The target is a DUF4327 domain-containing protein from Candidatus Atelocyanobacterium thalassa.

Target sequence: MTKQLTHPMMKFQRKVSLLVESKVLKPSDSIWKLALLYDNEWSYWKKELLDFGFVMQDPVSEVLLVEAWDEE

Starting nanobody, numbered sequentially along the chain: EVQLVESGGGLVQPGGSLRLSCAASGVTLSDYATGWFRQAPGKGREFVATHTVIEGGDRTNYADSVKGRFTISRDNAGNSVYLQMNSLRAEDTAVYYCLFRRLYPSRRGGRGAYWGQGTQVTVSS

Here is the predicted structure of the unmutated complex.
Amino acid sequence: MTKQLTHPMMKFQRKVSLLVESKVLKPSDSIWKLALLYDNEWSYWKKELLDFGFVMQDPVSEVLLVEAWDEE
Amino acid sequence: EVQLVESGGGLVQPGGSLRLSCAASGVTLSDYATGWFRQAPGKGREFVATHTVIEGGDRTNYADSVKGRFTISRDNAGNSVYLQMNSLRAEDTAVYYCLFRRLYPSRRGGRGAYWGQGTQVTVSS
């Protein structure tokens, strides 16, 4: 395995993908639903999402469209 | 300035077809993942279809309710995204929105995503 740092938002994105795959979330659910699922960690994820230009009303599937979370 | 202009909506009978278009200006389509969402009255915005570029090629995804009936496509030279809708049903009635989401969102400057104004699709006999 090559040395590589995984951006924290990639781990978050993978968790969201798994929730959609397992049908706990629909792709069309609002991001605010994640707040109900991640009470203890939500303040961090909310800040990162806002920093990347998301709003709470955006559908979860928008998160899944992002290919990388690195800044240019 | 960035503009997304949807067109192609209208009134159609069940079983009919429509082709939605989303023309972009002020951005280069290849820098964006694209998608279509819809919102029926009194409901939340619903995922319909996405097209993105991931390592090794293009990927498309569809909502289960539209698989086999709807096809997303893009024309990078014309800076446009399309949704071909076949075998339309009353449940497909909604305002349809196109979305461009930056493949590599920035923490500073500019929007990470752009939404169109929406185009109405009504399926009724």

Every structure and binding effect here comes from prediction, with nothing measured.

## Mutant 1: R101Q

We begin in the binder's CDR3 with R101Q, and predicted affinity falls. Glutamine removes a positive charge, but neither this mutant nor the starting design docks reliably, so contacts cannot tell us why. The start remains our template, the best design so far.

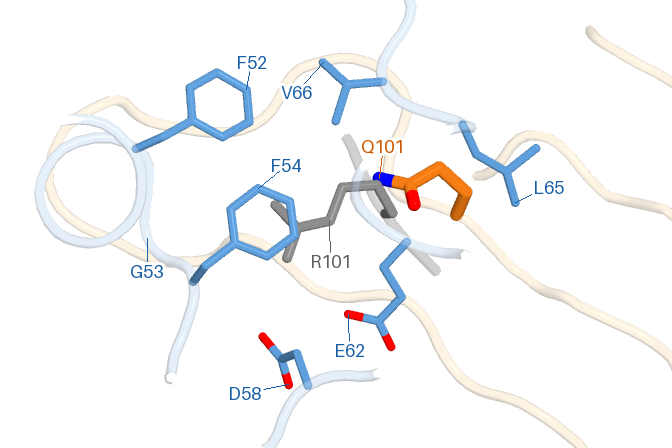
R101Q, with the old side chain gray, the new one orange and target residues blue, including Phe54, Asp58 and Glu62. Throughout, dashed lines are the polar contacts of just the one model drawn; only those that persist from model to model count as bonds in the text.

## Mutant 2: R101Y+P105G

R101Y+P105G underperforms in silico. CDR3 trades a charge for an aromatic ring and a rigid proline for flexible glycine. With both changes made together and the placement uncertain, we cannot apportion the loss.

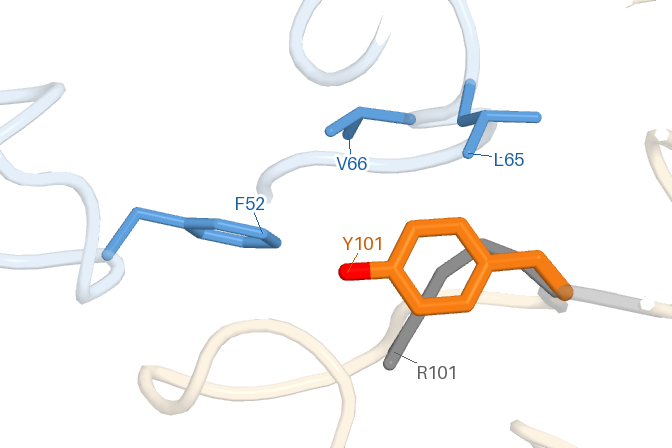
R101Y near target Phe52, Leu65 and Val66, with the old binder overlaid on the new pose.

## Mutant 3: R107F

With R107F, predicted affinity drops. Another CDR3 arginine gives way, this time to a hydrophobic ring, and we have no trustworthy contacts to compare.

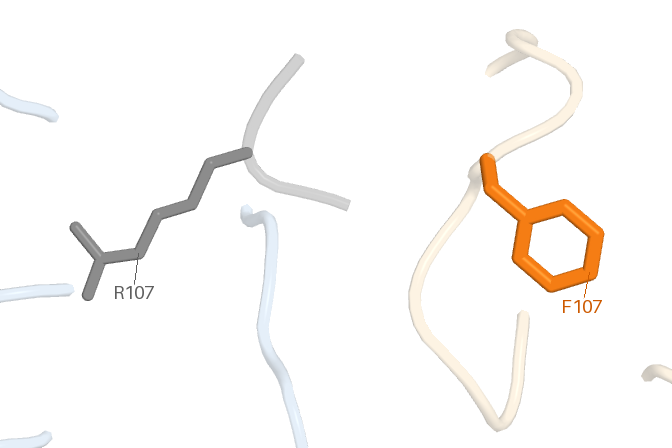
R107F, with the old binder overlaid on the new pose and no target residue close enough to draw.

## Mutant 4: P105D

P105D does worse than the template in silico. Aspartate frees the CDR3 backbone and adds negative charge, but the unresolved binding mode leaves the cause open.

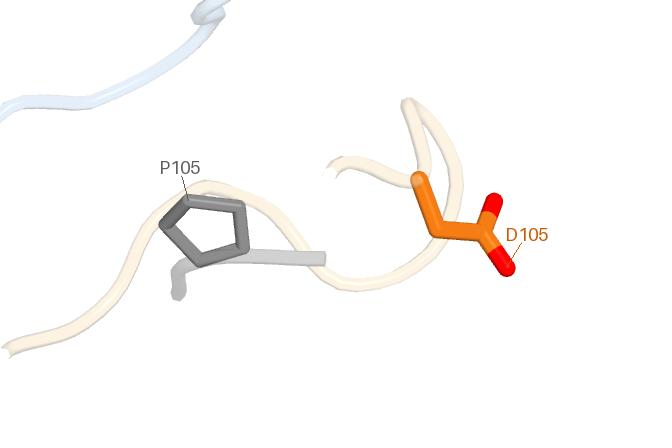
P105D, with the old binder superposed on the new pose and no target residue in range.

## Mutant 5: R107Y

Next comes R107Y, which lowers predicted affinity. The docking is still doubtful, but both aromatic replacements have now lost ground, suggesting that arginine's charge or flexible reach matters here.

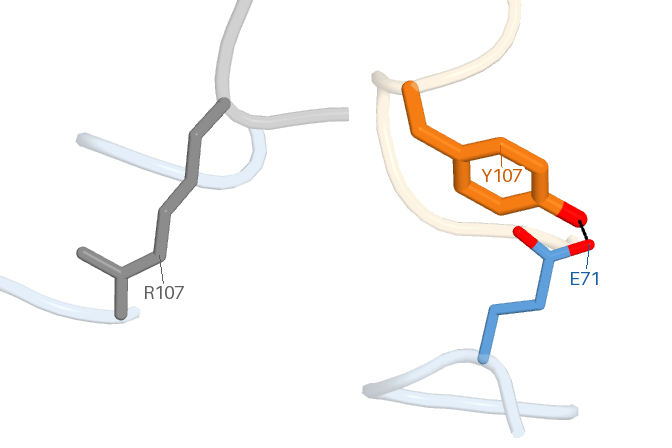
R107Y near target Glu71, with the old binder overlaid on the new pose.

## Mutant 6: P105S

P105S leaves predicted affinity about level. Small, neutral serine seems tolerated, though it brings no dependable pose, and the template keeps its proline.

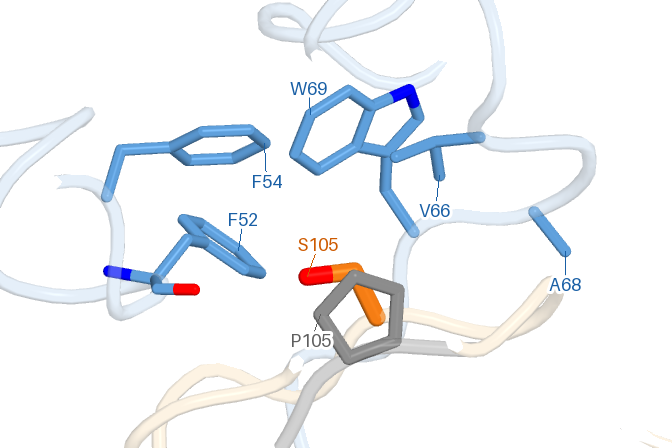
P105S with target Phe52, Phe54, Val66, Ala68 and Trp69.

## Mutant 7: A33L

Over in CDR1, A33L underperforms in silico. Leucine may be too bulky, but without a credible complex that is only a guess.

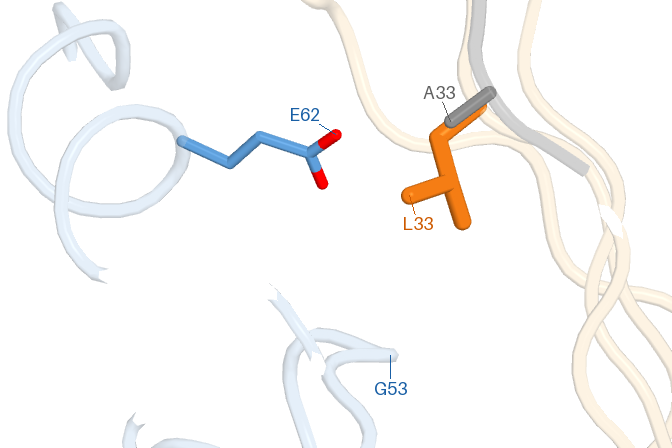
A33L near target Gly53 and Glu62, with the old binder superposed on the new pose.

## Mutant 8: L103I+Y104R

Back in CDR3, L103I+Y104R outperforms the template in silico, and we now have a pose we can interpret. Binder Ile103 rests against target Glu67 and forms backbone-to-backbone hydrogen bonds with Glu67 and Ala68. Binder Arg104 makes a salt bridge to Glu67 and leans on Ala68.

Why might this help? Beta-branched isoleucine favors an extended backbone suited to such pairing, and arginine complements the target's acidic tail as tyrosine cannot. Neither change is tested alone, so we credit the pair, and both enter the template.

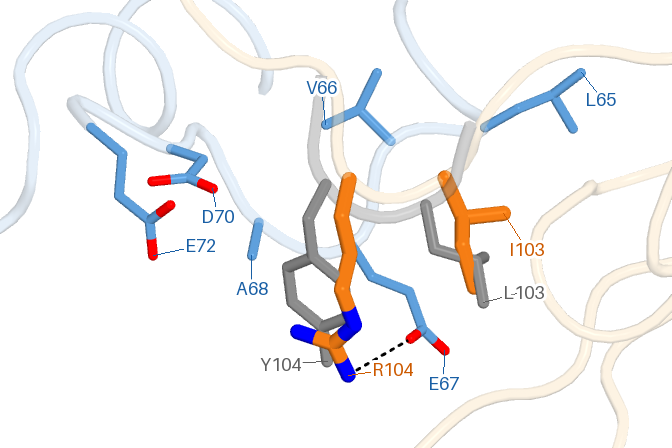
L103I+Y104R alongside target residues including Glu67, Ala68 and Asp70.

## Mutant 9: G57T

Predicted affinity rises with G57T, in CDR2. Neither glycine nor threonine holds a consistent contact with the target, but binder Thr52 now meets target Leu65. The benefit may be indirect, with threonine restricting a flexible loop. We carry this change forward.

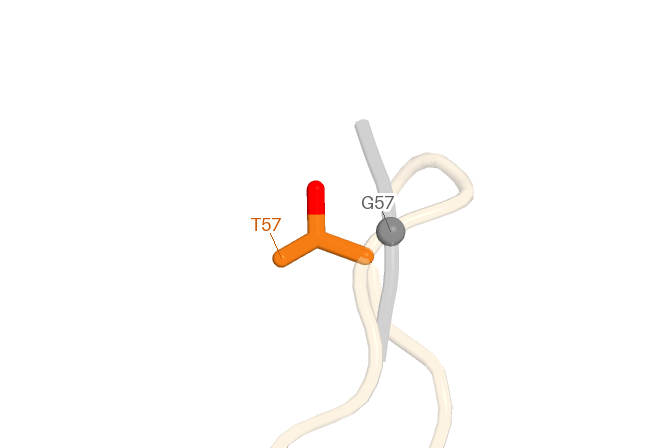
G57T, with no target residue near enough to show.

## Mutant 10: A33N

A33N sends predicted affinity down sharply. In the template, binder Ala33 sits against target Leu65; with asparagine, the complex loses its reliable placement. Leucine also fared worse here, on the starting design, so limited room is a more consistent explanation than polarity alone.

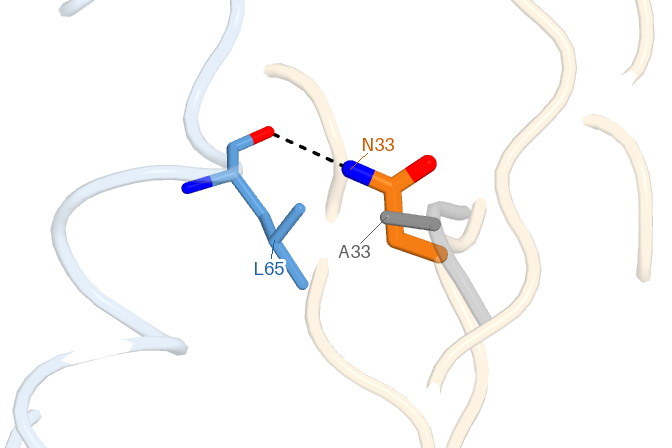
A33N beside target Leu65.

## Mutant 11: R108K

R108K roughly ties with the template in silico. This CDR3 arginine has no persistent partner, and lysine only grazes target Asp51. The positive charge is preserved, which may be why little happens. The template retains Arg108.

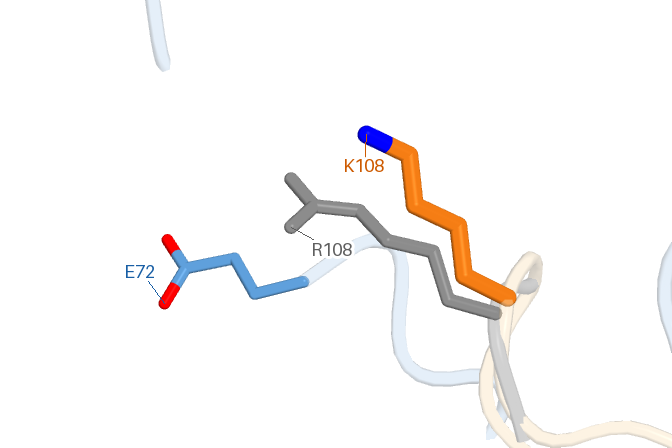
R108K with target Glu72.

## Mutant 12: R108N

At the same position, R108N underperforms by a wide margin in silico, and the docking becomes uncertain. Arg108 has no stable contact to lose, so contacts do not explain this. Since lysine is tolerated, we might infer a longer-range attraction between positive charge and the acidic target surface.

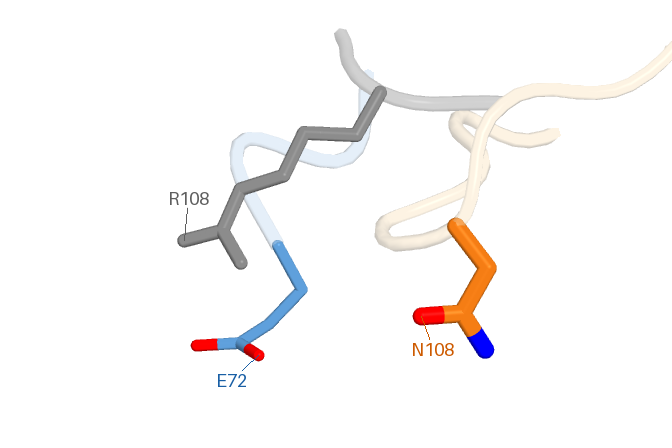
R108N near target Glu72, with the mutant overlaid on the earlier design's pose.

## Mutant 13: P105I

With P105I, predicted affinity falls. Binder Pro105 nestles among target Phe52, Val66 and Trp69, with a backbone hydrogen bond to Asp70. Isoleucine keeps all this, reaches target Phe54 and adds a backbone bond to Ala68.

But consider the rest of the binder. Arg101 loses its salt bridge to target Asp58 while gaining contact with Glu62, Arg104 switches its bridge from target Glu67 to Asp70, and Thr52 leaves target Leu65. These rearrangements plausibly outweigh the local gains.

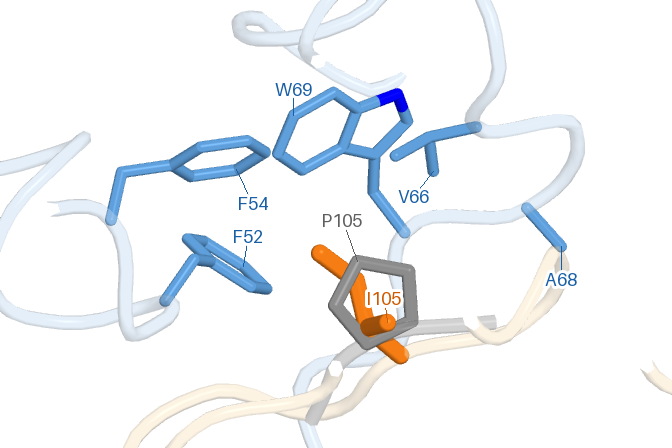
P105I among target Phe52, Phe54, Val66, Ala68 and Trp69.

## Mutant 14: T50N

T50N, in CDR2, raises predicted affinity. Threonine simply lies against target Leu65. Asparagine keeps that contact and hydrogen-bonds to target Ser61, including its backbone, and to Glu62. An amide can both donate and accept hydrogen bonds, which probably suits this polar patch.

Elsewhere, binder Phe47, Arg59 and Asn61 gain contacts with target Pro59, Leu65 and Ser61, respectively. In exchange, binder Asp64 loses its salt bridge to target Lys23, and binder Leu99 and Arg101 part from target Glu62 and Leu65, respectively. T50N joins the template.

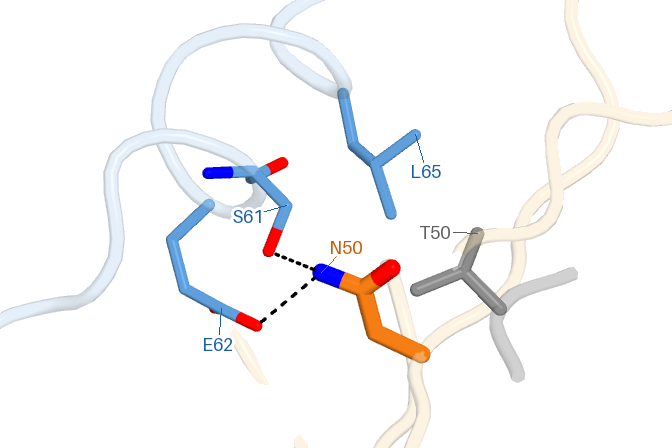
T50N with target Ser61, Glu62 and Leu65.

## Mutant 15: R108K+A113H

R108K+A113H falls far behind the template in silico. In CDR3, Arg108 skims target Glu71 and Glu72, whereas lysine settles against Glu72. Binder Ala113 has no lasting contact, and histidine just brushes target Asp58. Meanwhile, binder Asn50 loses its hydrogen bonds to target Ser61, and binder Phe47 leaves target Pro59.

Those losses may explain the drop. Histidine is the tempting suspect, but R108K was neutral on an earlier template, so we cannot cleanly separate the two.

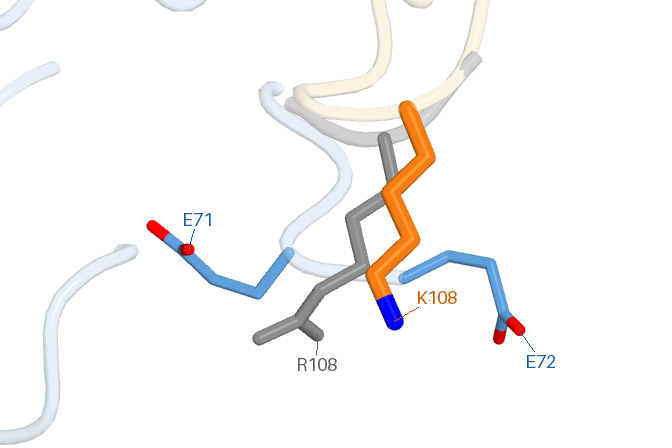
R108K with target Glu71 and Glu72.

## Mutant 16: A33W+T52N

For A33W+T52N, predicted affinity plunges. Binder Ala33 and Thr52 both touch target Leu65 in the template, and the mutant has no convincing binding mode. A large ring and a polar amide could disrupt that snug hydrophobic contact, though either change might be responsible.

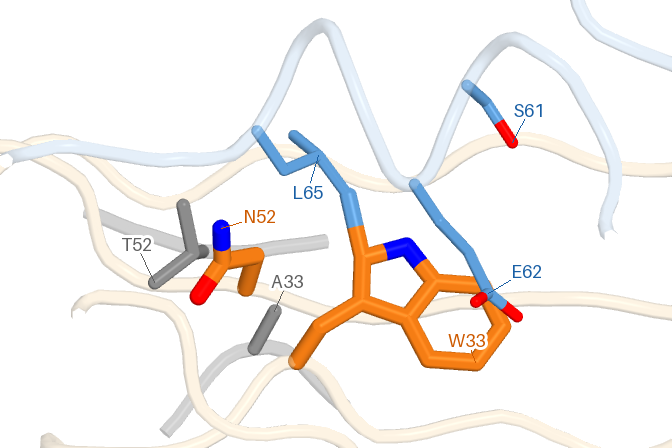
A33W+T52N with target Ser61, Glu62 and Leu65.

## What this target wants

Our best design is mutant 14, carrying T50N+G57T+L103I+Y104R. It far outperforms the start in silico, with moderate confidence in its modelled interface.

Final sequence: EVQLVESGGGLVQPGGSLRLSCAASGVTLSDYATGWFRQAPGKGREFVANHTVIEGTDRTNYADSVKGRFTISRDNAGNSVYLQMNSLRAEDTAVYYCLFRRIRPSRRGGRGAYWGQGTQVTVSS

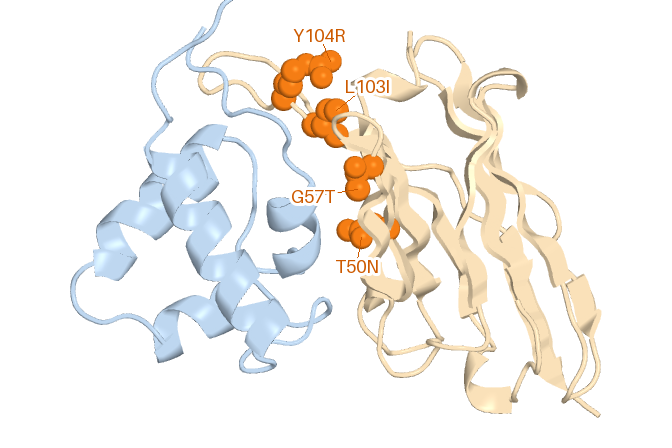
The whole final complex, with the target pale blue, the binder pale orange and side chains that differ from the start as orange spheres.

So what do the predictions favor? First, a positively charged CDR3 facing the target's acids. Binder Arg101 bridges to target Asp58 and Glu62, Arg104 to target Glu67, and Arg107 to target Glu48, Asp51 and Glu71, despite the target's nearby Lys47. Binder position 108 also seems to prefer a positive charge.

Second, they favor backbone pairing with the target's tail: binder Ile103 with target Glu67 and Ala68, and binder Pro105 and Arg107 with target Asp70. That compact proline also fits the target's hydrophobic patch of Phe52, Val66 and Trp69.

Third, they favor small binder side chains, Ala33 and Thr52, around target Leu65, with an amide at binder position 50 to reach target Ser61 and Glu62. The framework rings Phe37 and Phe47 cover target Pro59, while binder Thr57 appears to help indirectly.

The predictions argue against neutralizing the CDR3 arginines, enlarging binder Ala33, putting aspartate or isoleucine at binder position 105, and gaining local contacts at the expense of established salt bridges and hydrogen bonds.